Researcher: The target comes from the Archelosauria protein SH3 domain and tetratricopeptide repeats 1. Its site is largely helical, and the starting design is a 73-residue minibinder.

Target: MCWALLGGGARQADAGGRGGPDGGGDMCPLIFPLPVAYVLLSMVRQKTGLHDHQLQGELRGRLRLLENDSREVMAAFSELSARLLSIHSDQDRIVVTFKTFEEIWKFITYYTLGFVNHCMENLLLNQSFWLSSQEKNNGKQEEARIEVSINEESLNLMYRDLLIQEGKE

Starting binder: MSRRIRRRIRRALYRLLMRVARNIPEGENVKELIEEAEDLIEEIEEEGDPDSSEAKYHIEMLELIKPKLEELQ

Predicted starting complex, target first:
Amino acid sequence: MCWALLGGGARQADAGGRGGPDGGGDMCPLIFPLPVAYVLLSMVRQKTGLHDHQLQGELRGRLRLLENDSREVMAAFSELSARLLSIHSDQDRIVVTFKTFEEIWKFITYYTLGFVNHCMENLLLNQSFWLSSQEKNNGKQEEARIEVSINEESLNLMYRDLLIQEGKE
Amino acid sequence: MSRRIRRRIRRALYRLLMRVARNIPEGENVKELIEEAEDLIEEIEEEGDPDSSEAKYHIEMLELIKPKLEELQ
Repeated sequence: MCWALLGGGARQADAGGRGGPDGGGDMCPLIFPLPVAYVLLSMVRQKTGLHDHQLQGELRGRLRLLENDSREVMAAFSELSARLLSIHSDQDRIVVTFKTFEEIWKFITYYTLGFVNHCMENLLLNQSFWLSSQEKNNGKQEEARIEVSINEESLNLMYRDLLIQEGKE
Repeated sequence: MSRRIRRRIRRALYRLLMRVARNIPEGENVKELIEEAEDLIEEIEEEGDPDSSEAKYHIEMLELIKPKLEELQ
């Protein structure tokens, strides 16, 4: 029952936001090509589905605090079968990695079932967050949720690398 | 189970999971996704090693996803 609240609709998904495989994006990781997954966090108004720039700024502030002490975030992602690498508050994203096929399968399944979204909202949109946001918005507060997206290209590369390693056994 | 079959199953599973995660509103046919999950379970049972811990895990995961997809129909 609870899983239905967050259904995978988040992937509506500016698929265009992934930039397509063409082009200039290829210069990135020549120096440090780690297989990582990027978890992007976007604040979205509940009624309209539109991005909320003010709440996004508040979320960024919350993420900045967690950059300084990431133990709670690490524990949360560990329960989702992902290994926390870093928090990039200035980019509204969290970087994770995986060591095994099972970790990737579990994480994608949890994402599909809405558990990643639920976990992020519980972790980031606590009472303190809402009180602070309400104070800065003159007592006004509109219901919002976190839309989570995951970079598929990085997952595809990671999975391919794991398949290559498995083939050498 | 041969390395080739295991690799094929692992690749097919990942492809299916990513299609499901990509978001049904992107035009994916939910009935088609359910059928793919059922076909993959059958492939694991027929060509894989269904008694292995990996195969049991795959089947359990696919059975968990199927009712979620059925809710979307």

How do they meet?

Modeller: All structures and outcomes here are computed predictions, with no binding measured. The binder's first helix lies along target Trp105, Ile108 and Tyr159, with arginines reaching target Glu152 and Glu166. Its third helix covers target Trp105, Thr109 and Leu113.

Researcher: The first round changes binder methionine 61 to tyrosine, in the third helix. What happens?

Modeller: The swap is predicted to strengthen binding and is kept. Tyr61 still touches target Thr109 but leaves Trp105, while binder Tyr57 gains hydrogen bonds to both, so the benefit may be indirect.

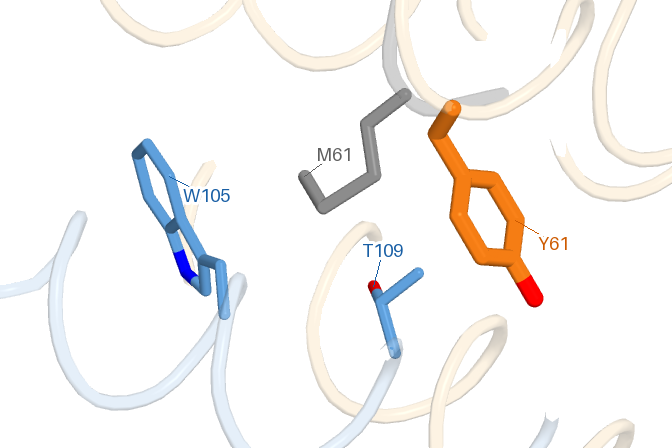
Methionine 61 to tyrosine beside target Trp105 and Thr109, with the old side chain gray, the new orange and target residues blue. Here and below, any dashes link polar atoms that lie close in one sampled model; the text goes by what most predictions agree on, which may be fewer bonds.

Researcher: And arginine 10 to methionine, in the first helix?

Modeller: It brings a large predicted loss. Arg10 rests against target Phe101 and makes a backbone hydrogen bond with Tyr159. The variant cannot be placed reliably, so its contacts are unknown.

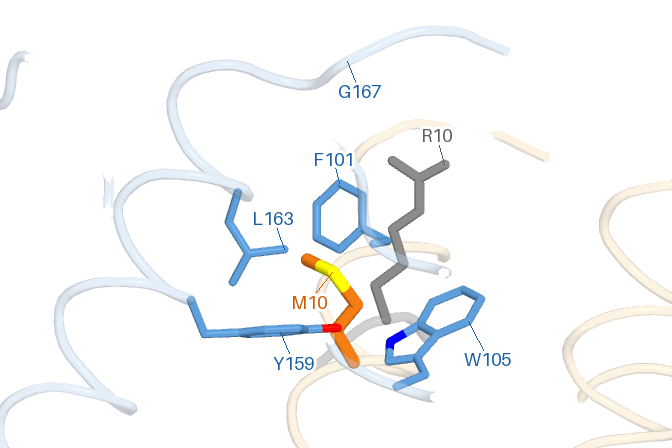
Arginine 10 to methionine, overlaid on the earlier pose near target Phe101 and Tyr159.

Researcher: What about leucine 13 to asparagine, one turn along?

Modeller: That is a poorer predicted binder. Both residues touch target Trp105, but a polar amide probably suits the aromatic ring less well than leucine does.

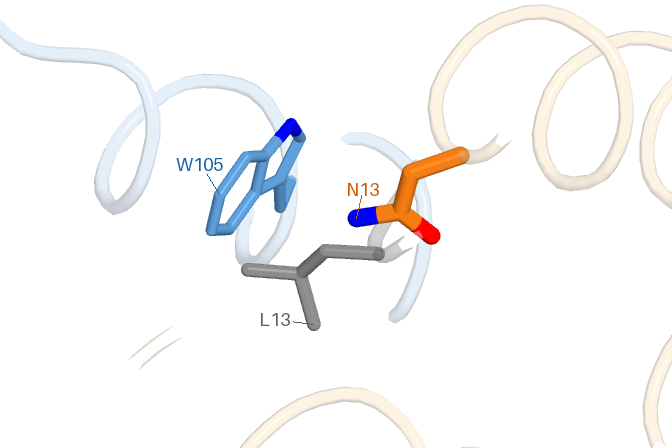
Leucine 13 to asparagine beside target Trp105.

Researcher: Arginine 7 to leucine, together with glutamate 54 to arginine?

Modeller: The pair comes out far behind in the prediction. In the running best, Arg7 forms a salt bridge with target Glu166, and Glu54 lies against target Trp105. No dependable pose emerges, and neither swap can be blamed alone.

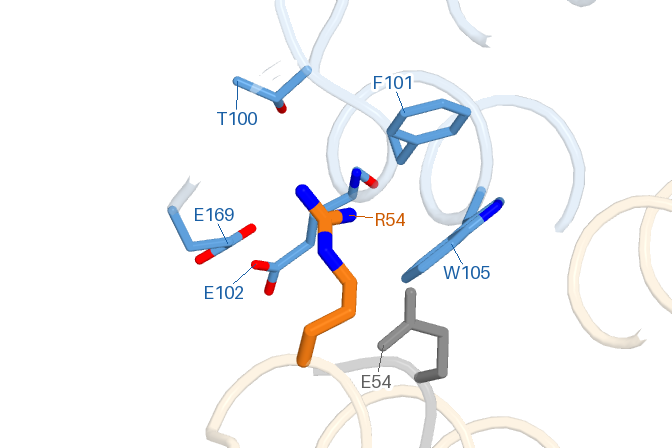
Glutamate 54 to arginine, overlaid on the earlier pose near target Phe101, Glu102 and Trp105.

Researcher: In the third helix, how about tyrosine 57 to aspartate with histidine 58 to methionine?

Modeller: A predicted gain, and both carry forward. Met58 meets target Trp105, where histidine had no steady contact, and binder Tyr61 gains a hydrogen bond to target Glu102. These may outweigh losing Tyr57's hydrogen bonds and putting Asp57 near the like charge of that glutamate.

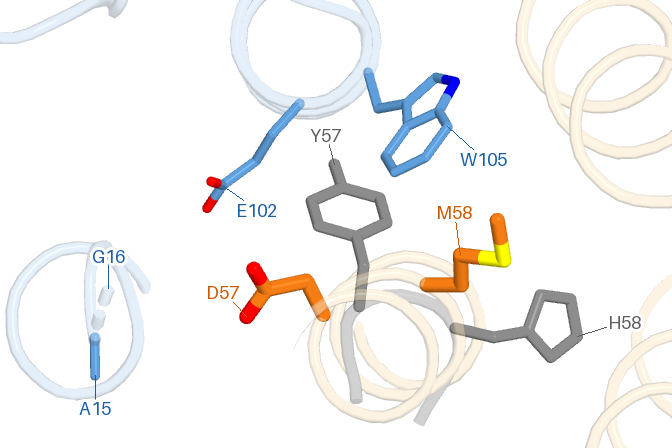
Tyrosine 57 to aspartate and histidine 58 to methionine near target Glu102 and Trp105, with the old binder overlaid on the new pose.

Researcher: Arginine 10 to methionine again, now with alanine 21 to histidine?

Modeller: Predicted binding weakens sharply. His21 touches target Tyr111 as alanine did. Met10 keeps target Phe101 but loses Trp105, Tyr159 and the salt bridge that Arg10 now makes with Glu166. Given the earlier methionine result, position 10 is the likelier cause.

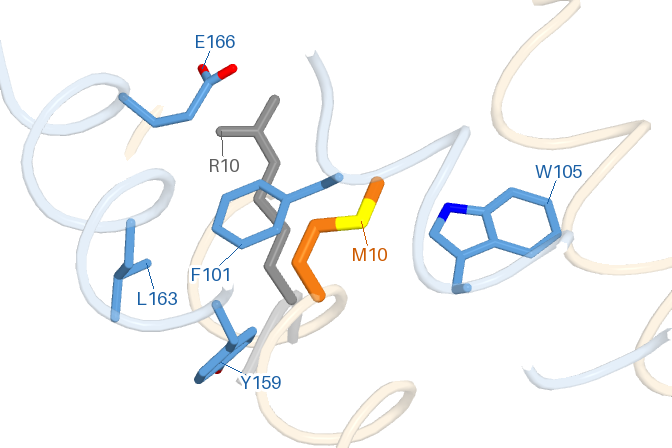
Arginine 10 to methionine among target Phe101, Trp105, Tyr159 and Glu166.

Researcher: What of tyrosine 14 to methionine with leucine 17 to aspartate, midway along the first helix?

Modeller: This is a far poorer predicted binder, with no trustworthy placement. Tyr14 nestles among target Ile104, Ile108 and Tyr159 and hydrogen bonds to Leu155 and Asn156, while Leu17 covers target Trp105 and Ile108. Removing a ring and adding a charge plausibly disrupts this greasy patch.

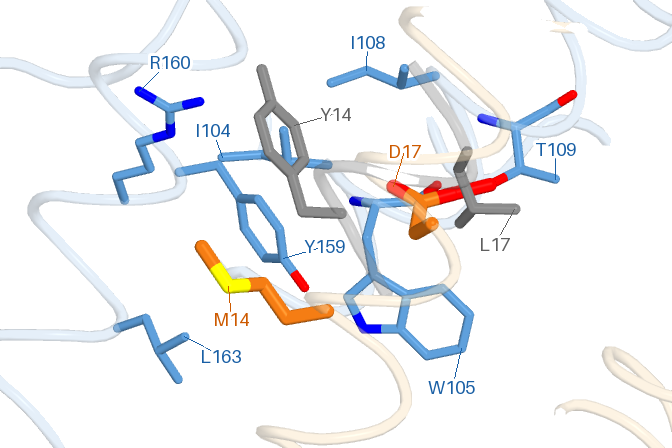
Tyrosine 14 to methionine and leucine 17 to aspartate near target Ile104, Trp105, Ile108 and Tyr159.

Researcher: Further along, methionine 18 to leucine and proline 25 to lysine?

Modeller: They come out ahead in the prediction and join the running best. Leu18 keeps target Ile108 but gives up Glu152 and Leu155. Lys25 reaches a target strand, touching Glu147 and hydrogen bonding to Ser149, where proline had no steady partner. Removing proline may also help the helix, though neither swap is isolated.

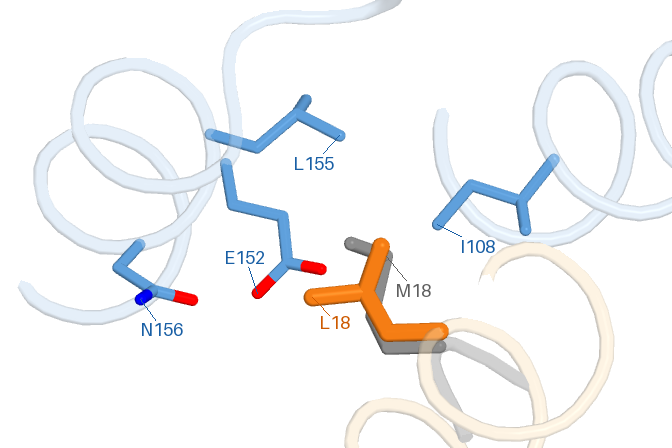
Methionine 18 to leucine near target Ile108, Glu152 and Leu155.

Researcher: How does arginine 11 to glutamate fare?

Modeller: Predicted binding is about unchanged, so Arg11 stays. Either side chain only grazes target Tyr159 and Leu163, which may be why reversing the charge matters little.

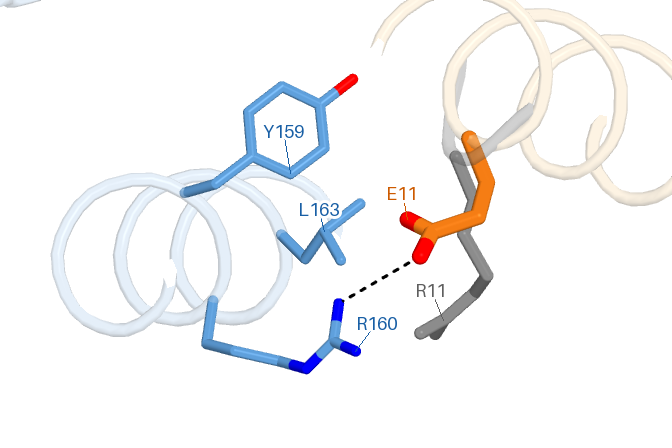
Arginine 11 to glutamate near target Tyr159, Arg160 and Leu163.

Researcher: And arginine 11 to phenylalanine with tyrosine 61 to glutamine?

Modeller: The pair draws level in the prediction and is not kept. Phe11 settles against target Tyr159. Gln61 leaves target Trp105 and trades a hydrogen bond with Glu102 for one with Thr109. Gains and losses may cancel.

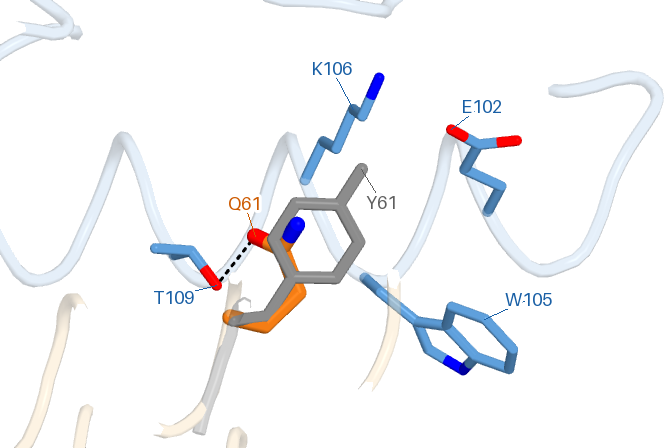
Tyrosine 61 to glutamine among target Glu102, Trp105, Lys106 and Thr109.

Researcher: What does leucine 17 to tryptophan do?

Modeller: It is predicted to weaken binding greatly, leaving no convincing pose. Leucine fits against target Trp105 and Ile108, where a double ring is probably too bulky.

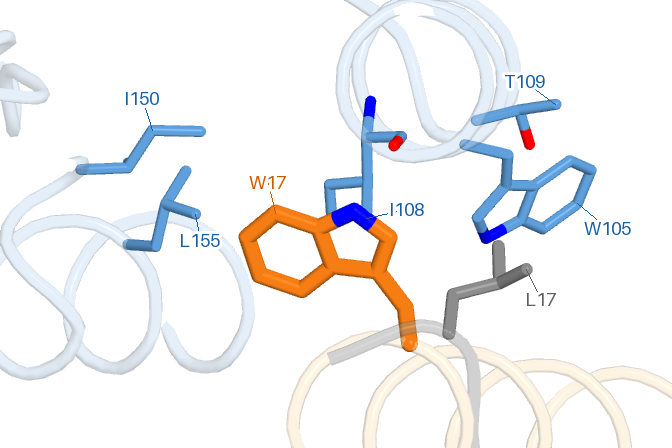
Leucine 17 to tryptophan, overlaid on the earlier pose near target Trp105, Ile108 and Thr109.

Researcher: Arginine 10 to tryptophan, plus leucine 17 to phenylalanine?

Modeller: The predicted loss is large. Trp10 keeps target Phe101 and Trp105 but lacks the bonds to Tyr159 and Glu166. Phe17 moves from target Trp105 and Ile108 to Thr109, Thr112 and Leu113, suggesting that it does not fit leucine's place.

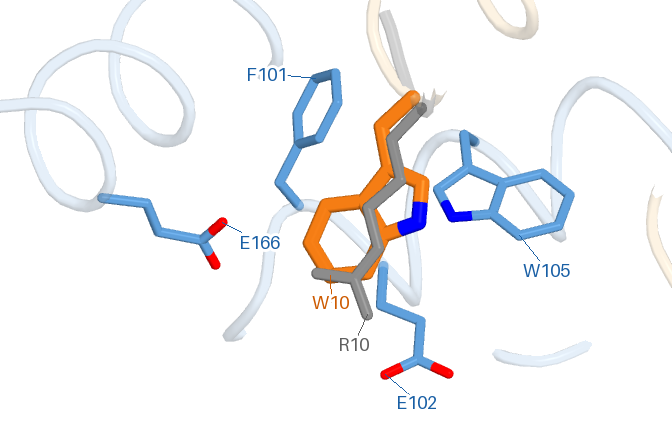
Arginine 10 to tryptophan near target Phe101, Trp105 and Glu166, with the old binder overlaid on the new pose.

Researcher: And leucine 17 to tyrosine alone?

Modeller: It falls far behind in the prediction, with its placement uncertain. As with the other aromatics, the space beside target Trp105 and Ile108 seems too tight.

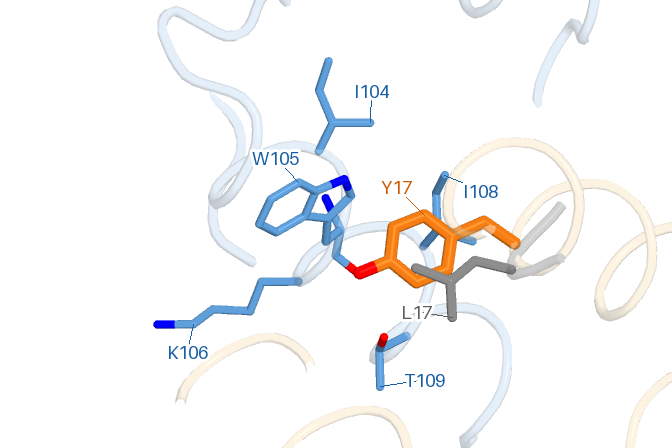
Leucine 17 to tyrosine, overlaid on the earlier pose near target Trp105 and Ile108.

Researcher: The next round pairs arginine 7 to threonine with arginine 10 to isoleucine. What follows?

Modeller: A predicted loss. Thr7 only brushes target Leu163, and Ile10 retains just target Phe101. Both salt bridges to target Glu166 disappear, which probably contributes.

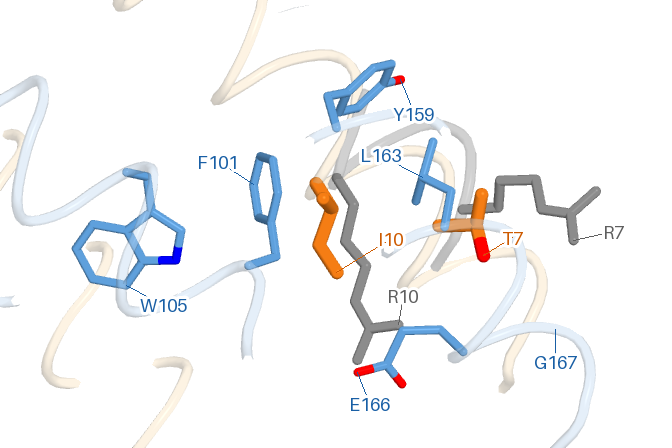
Arginine 7 to threonine and arginine 10 to isoleucine near target Phe101, Leu163 and Glu166.

Researcher: Arginine 10 to asparagine with tyrosine 14 to phenylalanine?

Modeller: Together they are predicted to weaken binding. Phe14 preserves tyrosine's packing but, lacking the hydroxyl, loses the hydrogen bonds to target Leu155 and Asn156. Asn10 keeps only target Phe101. Either change could be responsible.

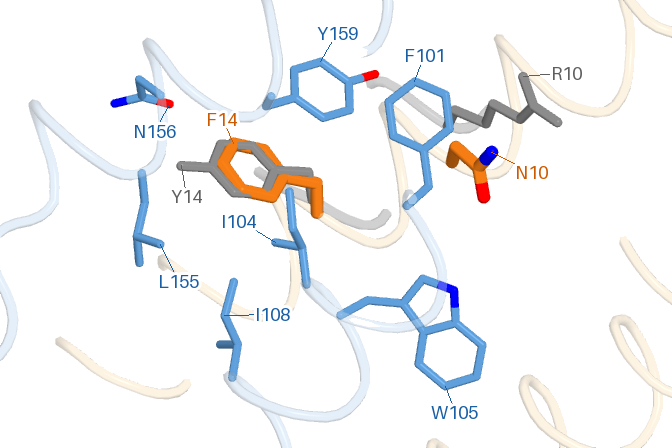
Arginine 10 to asparagine and tyrosine 14 to phenylalanine near target Phe101, Leu155, Asn156 and Tyr159.

Researcher: How about leucine 13 to isoleucine and leucine 17 to methionine?

Modeller: That makes a much poorer predicted binder. Both residues keep their partners, target Trp105 and, for Met17, target Ile108. Elsewhere binder Leu18 leaves target Ile108 and binder Lys25 loses its hydrogen bond, but other contacts form, so the size of the drop is unexplained.

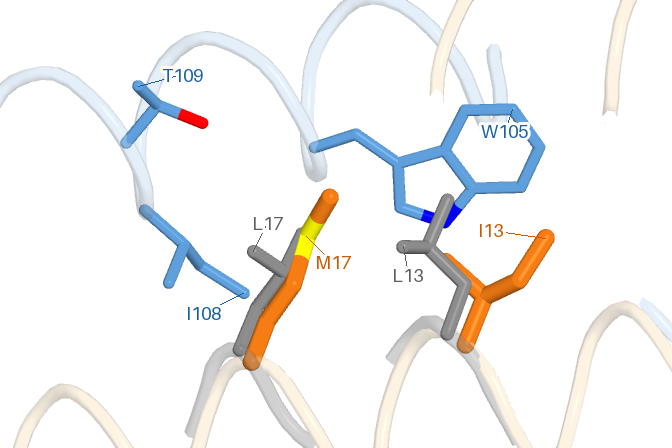
Leucine 13 to isoleucine and leucine 17 to methionine beside target Trp105, Ile108 and Thr109.

Researcher: And tyrosine 61 to aspartate?

Modeller: It comes out behind in the prediction. Asp61 gains a salt bridge with target Lys106 and a hydrogen bond to Trp105, but loses the ring's contacts with Glu102 and its packing against Trp105. Binder Arg10 also loses target Trp105 and Tyr159, so the new bonds apparently fail to compensate.

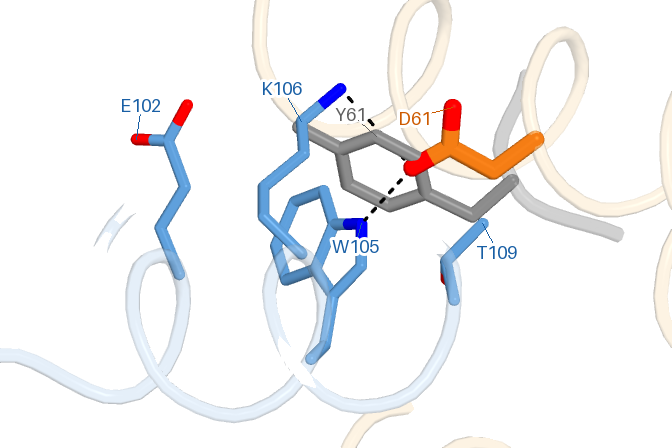
Tyrosine 61 to aspartate among target Glu102, Trp105, Lys106 and Thr109.

Researcher: Which design is best overall?

Modeller: The one carrying Leu18, Lys25, Asp57, Met58 and Tyr61, a far better predicted binder than the start, with a confidently modelled interface.

Final binder: MSRRIRRRIRRALYRLLLRVARNIKEGENVKELIEEAEDLIEEIEEEGDPDSSEAKDMIEYLELIKPKLEELQ

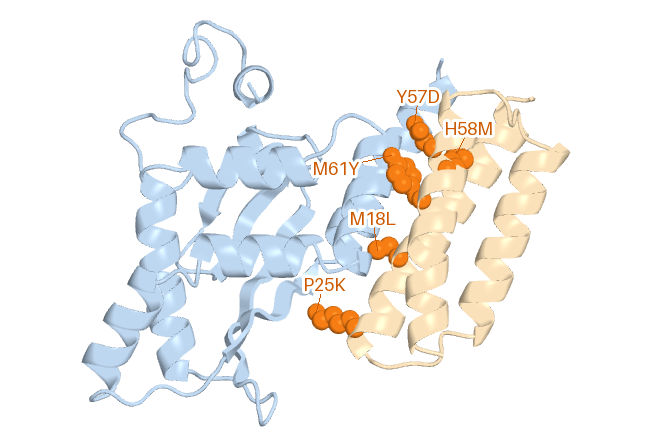
The final complex, with the target pale blue, the binder pale orange and side chains that differ from the start as orange spheres.

Researcher: So what does this target want from a binder?

Modeller: The predictions favor a snug hydrophobic center with polar anchors around it. On the binder's first helix, that means Leu13 and Leu17 against target Trp105, Tyr14 offering both ring and hydroxyl near target Asn156, and Arg7 and Arg10 pairing with target Glu166. Binder Leu18 and Lys25 are favored as a pair, extending the interface to the target strand.

On the third helix, they favor Tyr61, and Asp57 together with Met58, around target Glu102 and Trp105. Binder position 11 appears tolerant. The changes to avoid are aromatics at 17 and probably charge there too, asparagine at 13, aspartate at 61 and replacing Arg10. Even conservative swaps at 13 and 17, made together, are predicted to weaken binding greatly.